The target was a bifunctional inhibitor/plant lipid transfer protein/seed storage helical domain-containing protein from Mesangiospermae.

Target sequence: MGRKRRSSGTAGMQLLVLWLVMRGAWDVAALTPGQCKEERNRIEEACRSSFLAKQNVSPACCQRVRVTHFVECICPISPKLASLIRAYGVKRLVGEIRRCGGTIPRNYKCGSITTPP

Starting antibody Fv, numbered sequentially along each chain: VH: QVQLVESGGGVVQPGRSLRLSCAASGFTFSDYLMHWVRQAPGKGLEWVALIRFNGNDKYYSDSVKGRFTISRDNSKNTLYLQLKSLRPDDTAVYYCVGEDVFTSPSGMFHWGQGTLVTVSS VL: DIQMTQSPSSLSASIGDRVTITCRASRHIHEGLNWYQHKPGRAPKLLIYEADKLRAGVPSRFSGSGSGTDFTFTISSLQPEDFATYYCQQLIELPLAFGGGTKVDIK

Structure prediction before any mutation:
Amino acid sequence: MGRKRRSSGTAGMQLLVLWLVMRGAWDVAALTPGQCKEERNRIEEACRSSFLAKQNVSPACCQRVRVTHFVECICPISPKLASLIRAYGVKRLVGEIRRCGGTIPRNYKCGSITTPP
Amino acid sequence: QVQLVESGGGVVQPGRSLRLSCAASGFTFSDYLMHWVRQAPGKGLEWVALIRFNGNDKYYSDSVKGRFTISRDNSKNTLYLQLKSLRPDDTAVYYCVGEDVFTSPSGMFHWGQGTLVTVSS
Amino acid sequence: DIQMTQSPSSLSASIGDRVTITCRASRHIHEGLNWYQHKPGRAPKLLIYEADKLRAGVPSRFSGSGSGTDFTFTISSLQPEDFATYYCQQLIELPLAFGGGTKVDIK
């Protein structure tokens, strides 16, 4: 059966679902490079003020974190995430993402960075 | 307007030490990641070191690790680089570089004019 | 470490020429690349950030393109003040690596 659909296919749907789960993109078809760039821009905008104020992550930042495809769109590391890792370290940033309910695999290798357990 | 002014460069013999300073003005110094970048004569730009906001976390290129120490004094808006066990291939213009993490979509870098270190016998 | 391979290392051009410089990253860096202009005795000047975004106050004859591993910097019509050395820089991982530079000389 076909792999793209508004409705369920047979084998094509199972492979698409597995592929989306492996990419951490459940309920969403694979993101294009442009869609990933938009996600990077949106999370930067929503979270910028929290880091500027050196305060806990704002509710708006947390909301964006929960819908962001970190494995697919942020790894390899985005330019803005790289600057934040330089500023705060990977442990603190991943900790904030997980506290917000965002999805980041444990012990995941993303370039030279390994996410904490 | 952001200003970064390096000083302390000069001519020194191999094996000697030198301390570079960078005076910062026109921005909140403690909000900036600070770097040193150097350029040897006839060569490209080479990243040397990074120090985080509070001065406690420091990172170095392999070429200088163990010989150079980056530090900062936020009360004096000053960045430092202590160069020890200098070699002729440490001869370079050394640039003070501030990284603006918060007000830019990507790390915006502000550069000083550089200070020349010459290591020769 | 991420290596940045920049080419050419030098070129000669006349005023009004279109100049193209390339950088290749040894690993995928999304759009995490800056382009600088550097003249002797002066600080490097950031022209392009995030691969294709022009810094405010930089003339529109400068442009950048690319994502991932292959990046291009273009001067559409070379002006007398554009004779300089140009560098790309990756911002993704320490050590922050620069390309080897491209010296643009008057023909």

All structures and binding outcomes were predicted from computer models, not measured.

## Round 1: VL position 53

VL Lys53→His, compared with the starting template, produced roughly equivalent predicted binding. Neither side chain at this CDR-L2 position made lasting contact with the target. Elsewhere, VH Val101 gained packing against target Leu84, while VL Ile92 lost it against target Ser78. The mutation was not kept.

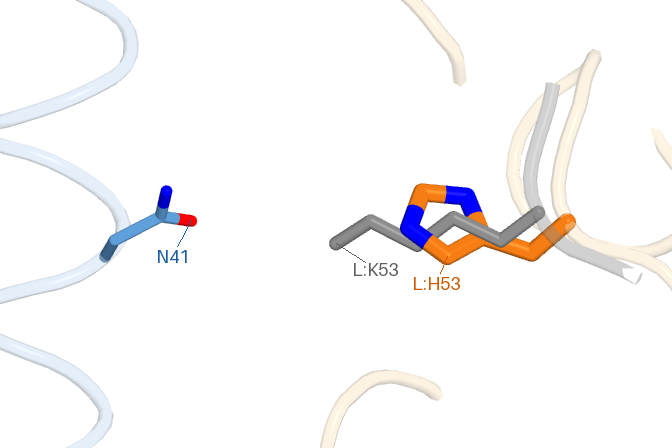
VL Lys53→His is shown near target Asn41, with the old side chain gray, the new one orange and the target blue. In every panel, a dashed line is a polar contact in that particular model; only those that persist from model to model count as bonds in the text.

## Round 2: VH positions 33 and 107, VL position 53

After VH Leu33→Asp/VH Gly107→Leu/VL Lys53→His, the modelled interface was plausibly far less stable. Leu33, in CDR-H1, had rested against target Arg86 and Ala87, and Gly107, in CDR-H3, had grazed target Ser83. The variant could not be placed reliably, so its contacts were unknown. Since His53 had been neutral alone, suspicion fell on the VH mutations, but their effects could not be separated. All three were dropped.

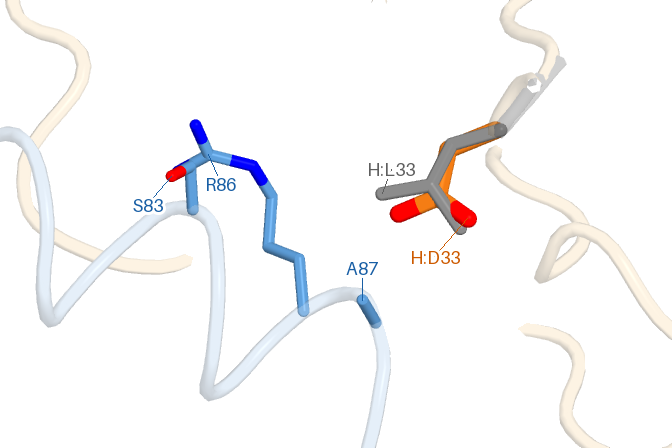
VH Leu33→Asp is shown beside target Ser83, Arg86 and Ala87, with the variant laid onto the template's pose.

## Round 3: VH position 50

The predicted effect of VH Leu50→Glu on binding was strongly unfavorable. Leu50, in CDR-H2, had packed against target Arg86, and the variant had no dependable bound structure. An acid beside an arginine looks attractive, but arginine also has a hydrocarbon stem. Leucine may have suited that surface better than a charge that is costly to bury. Leu50 stayed.

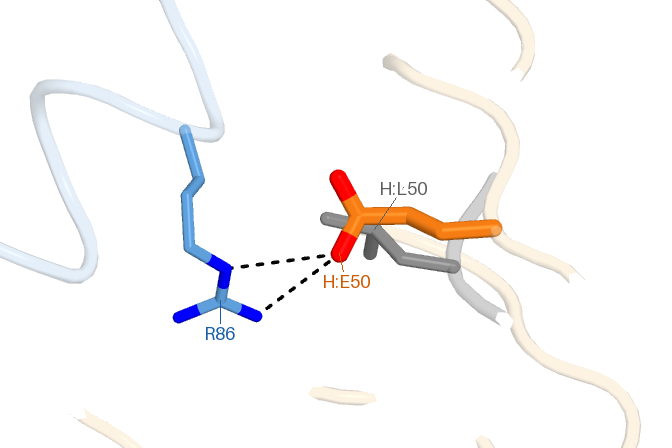
VH Leu50→Glu is shown beside target Arg86.

## Round 4: VH position 99

I'd call VH Glu99→Tyr a predicted loser for binding the target. Glu99, in CDR-H3, had formed a salt bridge with target Arg86. The variant's placement was uncertain, but neutral tyrosine cannot form that ion pair, which was a likely reason for the decline. Glu99 was retained.

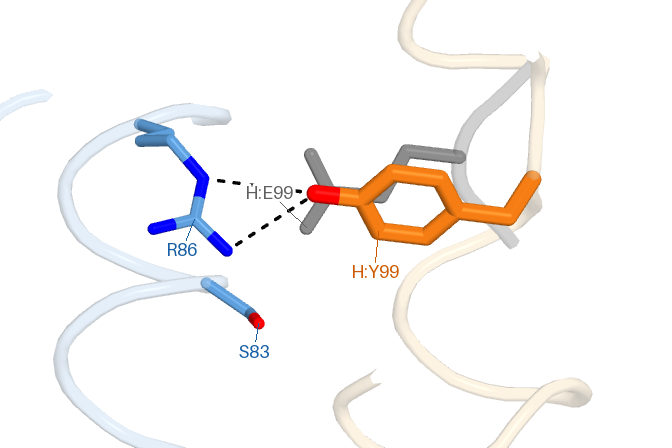
VH Glu99→Tyr is shown with target Ser83 and Arg86.

## Round 5: VL position 30

VL His30→Thr produced much tighter predicted binding than the template. His30, in CDR-L1, had packed against target Arg40 and Pro76, hydrogen bonding to Arg40 and to the Pro76 backbone. Thr30 gave up Arg40, stayed against Pro76 and hydrogen bonded to the backbone of target Ile77.

Elsewhere, VH Val101 picked up target Leu84, and VL Glu50 picked up target Pro79. The smaller polar side chain may have let the antibody settle more snugly against this target loop. This variant became the template.

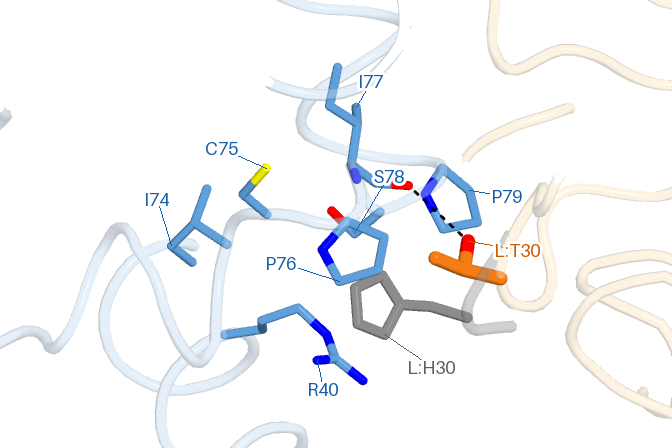
VL His30→Thr is shown with target Arg40 and the stretch from Ile74 to Pro79.

## Round 6: VH positions 52 and 103, VL position 28

The modelled interface after VH Arg52→Trp/VH Thr103→Ile/VL His28→Ala was plausibly much less stable. Arg52, in CDR-H2, had hydrogen bonded to the backbone of target Ile85, Arg86 and Ala87. Trp52 lay along target residues 86 to 89, but of those bonds it kept only the one to Arg86.

Thr103 had packed against target Leu52, whereas Ile103 only brushed target Arg48. VL position 28 made no persistent contact in either design. The lost hydrogen bonds were a possible cause, though this round could not assign blame. None of the mutations was kept.

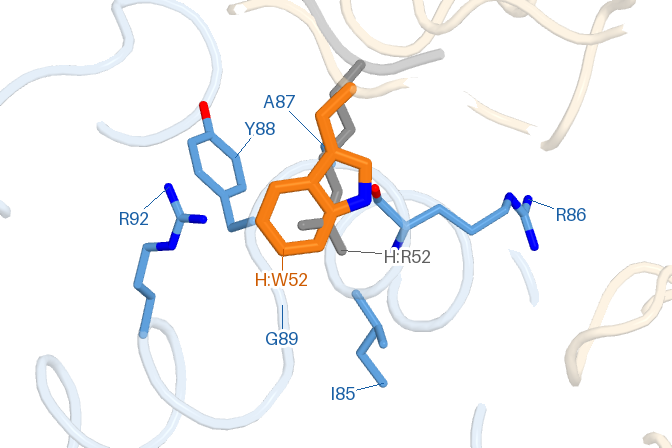
VH Arg52→Trp is shown with target Ile85 through Gly89 and Arg92.

## Round 7: VH position 33

For VH Leu33→Phe, the computed effect on binding was strongly unfavorable. Phe33 touched target Arg86 and Ala87 just as leucine had, but its neighbors suffered. VH Ser30 and Asp31 lost their hydrogen bond and salt bridge to target Lys54, and VH Arg52 no longer packed against target Ala87.

Target Lys80 gained a salt bridge with VL Glu50 but also came near the like charge of VL Lys53. The larger ring may have shifted the whole fit. Leu33 stayed.

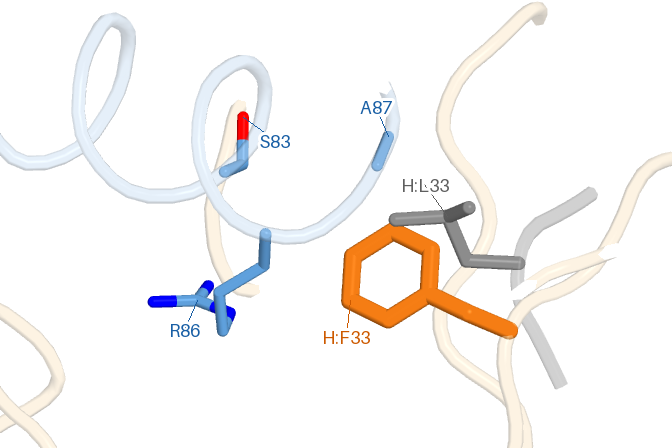
VH Leu33→Phe is shown with target Ser83, Arg86 and Ala87.

## Round 8: VH position 52

I'd call VH Arg52→Trp, on its own, a heavy loser for predicted binding. Trp52 packed against target Ala87 and Tyr88 but made none of arginine's backbone hydrogen bonds. VH Ser30 also lost target Lys54, and VH Phe53 lost target Tyr88.

Carbonyls at the end of a helix often lack partners, and arginine can donate hydrogen bonds to several at once. Tryptophan's single side-chain donor was probably a poor substitute, which could also explain round 6. Arg52 was retained.

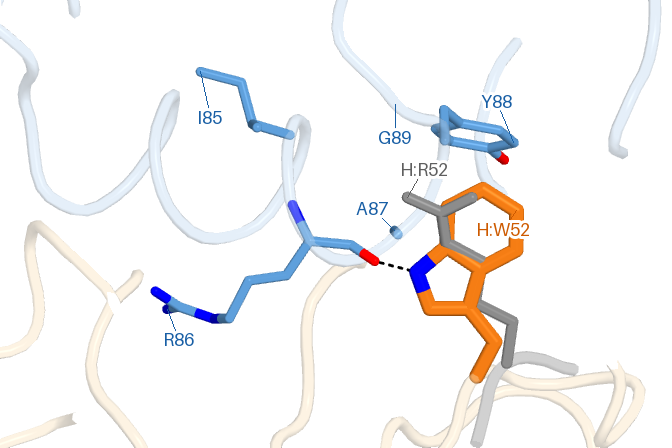
VH Arg52→Trp is shown with target Ile85 through Gly89.

## Round 9: VL position 32

VL Gly32→Tyr produced far looser predicted binding than the template. Gly32, in CDR-L1, had only skimmed target Pro79. Tyr32 packed against target Pro79 and Ala82 and hydrogen bonded to Ser83, Arg86 and the Pro79 backbone, while VL Ile92 lost its contact with that proline.

The added contacts did not explain the result. Crowding, or the loss of a backbone shape that glycine allows, may have outweighed them. The mutation was dropped.

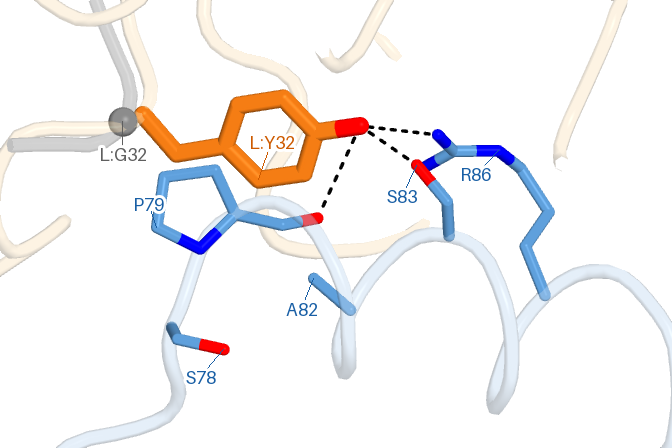
VL Gly32→Tyr is shown with target Ser78, Pro79, Ala82, Ser83 and Arg86.

## Round 10: VH positions 30, 50 and 52

After VH Ser30→Gln/VH Leu50→Trp/VH Arg52→Lys, the modelled interface was plausibly less stable. Gln30 lost the hydrogen bond that the Ser30 backbone had made to target Lys54. Trp50, like leucine, rested on target Arg86. Lys52 kept the positive charge but lost the backbone hydrogen bonds, only grazing target Arg86, Ala87 and Tyr88.

VH Phe53 also left target Tyr88, while VL Asp52 gained a salt bridge with target Lys37. The result was consistent with position 52 needing more than charge, though no mutation was isolated. The template was unchanged.

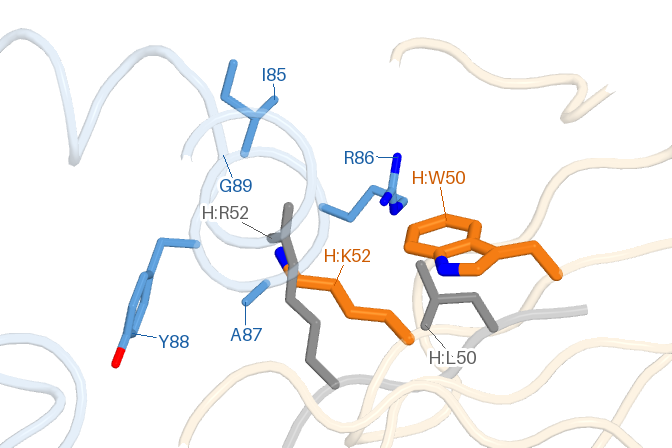
VH Arg52→Lys and VH Leu50→Trp are shown with target Ile85 through Gly89.

## Round 11: VL position 92

The predicted effect of VL Ile92→Phe on binding was unfavorable. Ile92, in CDR-L3, had packed against both target Ile77 and Pro79, whereas Phe92 reached only Ile77. A branched aliphatic side chain apparently fitted this surface better than a flat ring. Ile92 stayed.

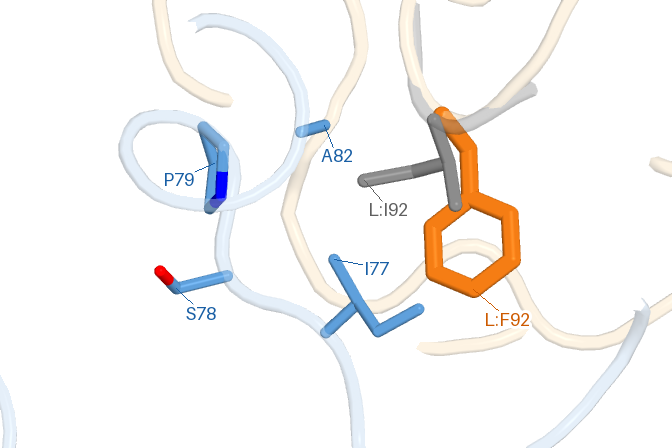
VL Ile92→Phe is shown with target Ile77, Ser78, Pro79 and Ala82.

## Round 12: VL position 32

I'd call VL Gly32→Leu a loser for predicted binding. Leu32 packed against target Pro79 and Ala82, where glycine had made only glancing contact with the proline. VH Ser106 traded packing on target Lys80 for hydrogen bonds to Ser83 and the Pro79 backbone. VH Leu50 lost target Arg86, and VH Val101 lost target Leu84.

Both leucine and tyrosine thus added local contacts while disturbing others, suggesting little room for bulk here. Gly32 was retained.

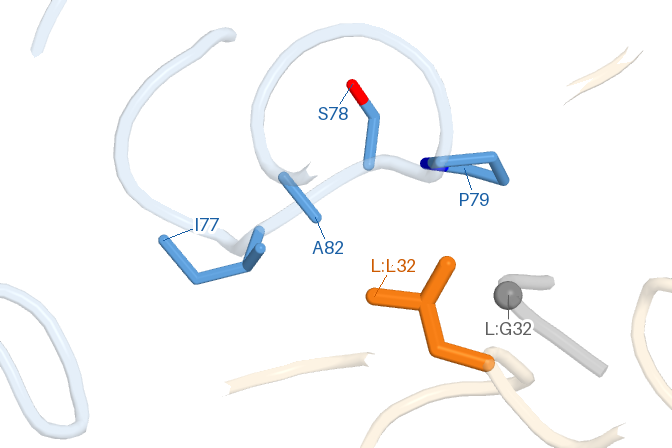
VL Gly32→Leu is shown with target Ile77, Ser78, Pro79 and Ala82.

## Round 13: VH position 108, VL positions 31 and 91

VH Met108→Phe/VL Glu31→Trp/VL Leu91→Glu produced tighter predicted binding than the template. VH position 108 had no sustained target contact before or after. In CDR-L1, Trp31 gave up glutamate's salt bridge with target Arg40 and spread across Arg40, Ser78 and Pro79.

In CDR-L3, Glu91 preserved leucine's packing on target Pro79 and its backbone hydrogen bond to Arg86, and added a salt bridge with that arginine. Either the broad ring or the new ion pair could have helped, but their shares were unknown. All three mutations entered the template.

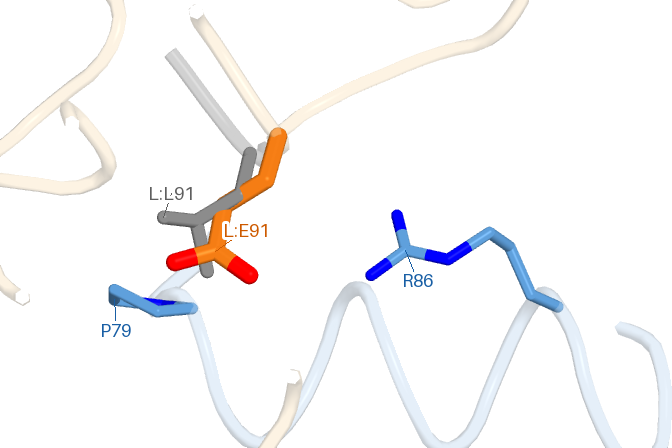
VL Leu91→Glu is shown with target Pro79 and Arg86.

## Round 14: VH position 103

The modelled interface after VH Thr103→Ser was plausibly about as stable as before. In this template, Thr103 of CDR-H3 no longer held a contact with the target, and neither did serine, so removing a methyl group probably mattered little. VL Leu94 gained packing on target Arg86, while VL Thr30 lost it on target Ile77. The mutation was not adopted.

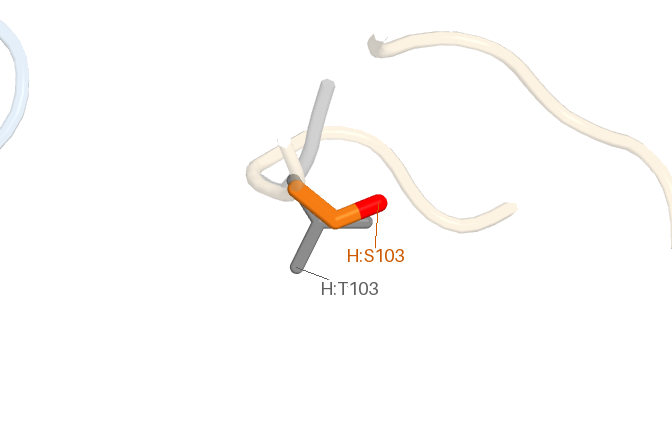
VH Thr103→Ser is shown, with no target residue close enough to draw.

## Round 15: VL position 29

The computed effect of VL Ile29→Val on binding was essentially null. Neither residue at this CDR-L1 position engaged the target consistently. VL Leu94 again picked up target Arg86, without a clear benefit. Ile29 stayed.

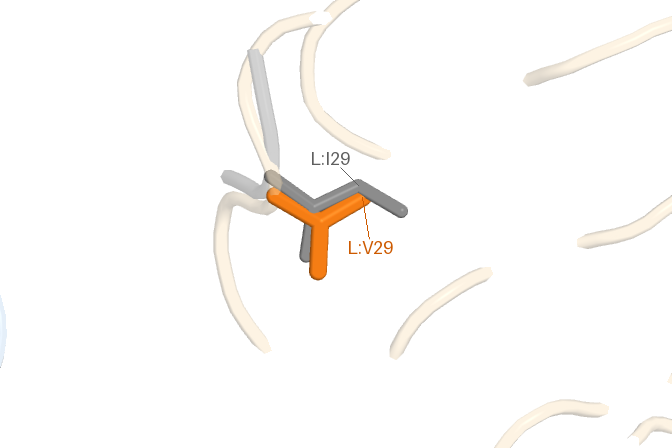
VL Ile29→Val is shown, with no target residue near enough to appear.

## Round 16: VL position 31

I'd call VL Trp31→Ile a predicted loser for binding the target. Trp31 had covered target Arg40, Ser78 and Pro79, whereas Ile31 reached only Pro79. Neighboring VL Thr30 also lost its packing against target Ile77. Hydrophobicity alone seemed insufficient, since both glutamate and tryptophan had reached Arg40 and isoleucine did not. Trp31 was retained.

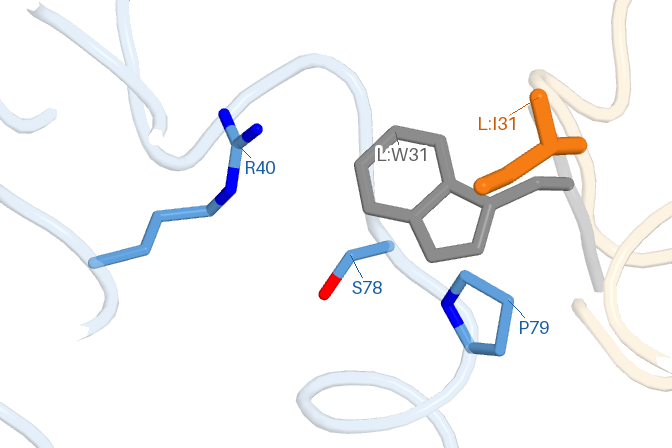
VL Trp31→Ile is shown with target Arg40, Ser78 and Pro79.

## The resulting design

The best design came from round 13 and carried VH Met108→Phe/VL His30→Thr/VL Glu31→Trp/VL Leu91→Glu. Its predicted binding was far better than that of the starting antibody, although confidence in the modelled interface was only moderate.

Final sequence: VH: QVQLVESGGGVVQPGRSLRLSCAASGFTFSDYLMHWVRQAPGKGLEWVALIRFNGNDKYYSDSVKGRFTISRDNSKNTLYLQLKSLRPDDTAVYYCVGEDVFTSPSGFFHWGQGTLVTVSS VL: DIQMTQSPSSLSASIGDRVTITCRASRHITWGLNWYQHKPGRAPKLLIYEADKLRAGVPSRFSGSGSGTDFTFTISSLQPEDFATYYCQQEIELPLAFGGGTKVDIK

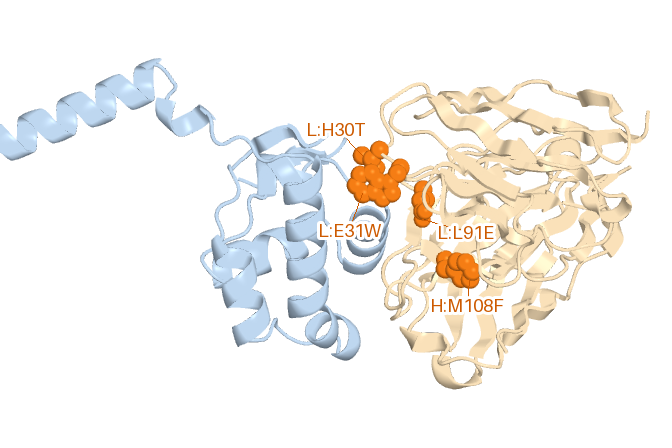
The final complex is shown with the target pale blue, the binder pale orange and the side chains that differ from the start as orange spheres.

The predictions favored a binder built around target Arg86, with acids at VH Glu99 and VL Glu91 and aliphatic packing from VH Leu33 and Leu50. They also favored VH Arg52 as a hydrogen-bond donor to the adjoining target backbone. VH Val101, Phe102 and Phe53 covered the nonpolar surface of target Phe51, Leu52, Leu84, Ala87 and Tyr88, and VH Ser30 and Asp31 held target Lys54. Of those five, only Ser30 was varied, and never alone.

Along target Pro76 to Pro79, the models preferred a small polar threonine at VL 30, a broad tryptophan at VL 31, glycine at VL 32 and a branched isoleucine at VL 92. Conservative changes at VL 29, VL 53 and VH 103 made little difference.

The predictions argued against aromatic rings at VH 33, VH 52, VH 99 and VL 92, against an acid at VH 50, and against bulk at VL 32, even when it added contacts.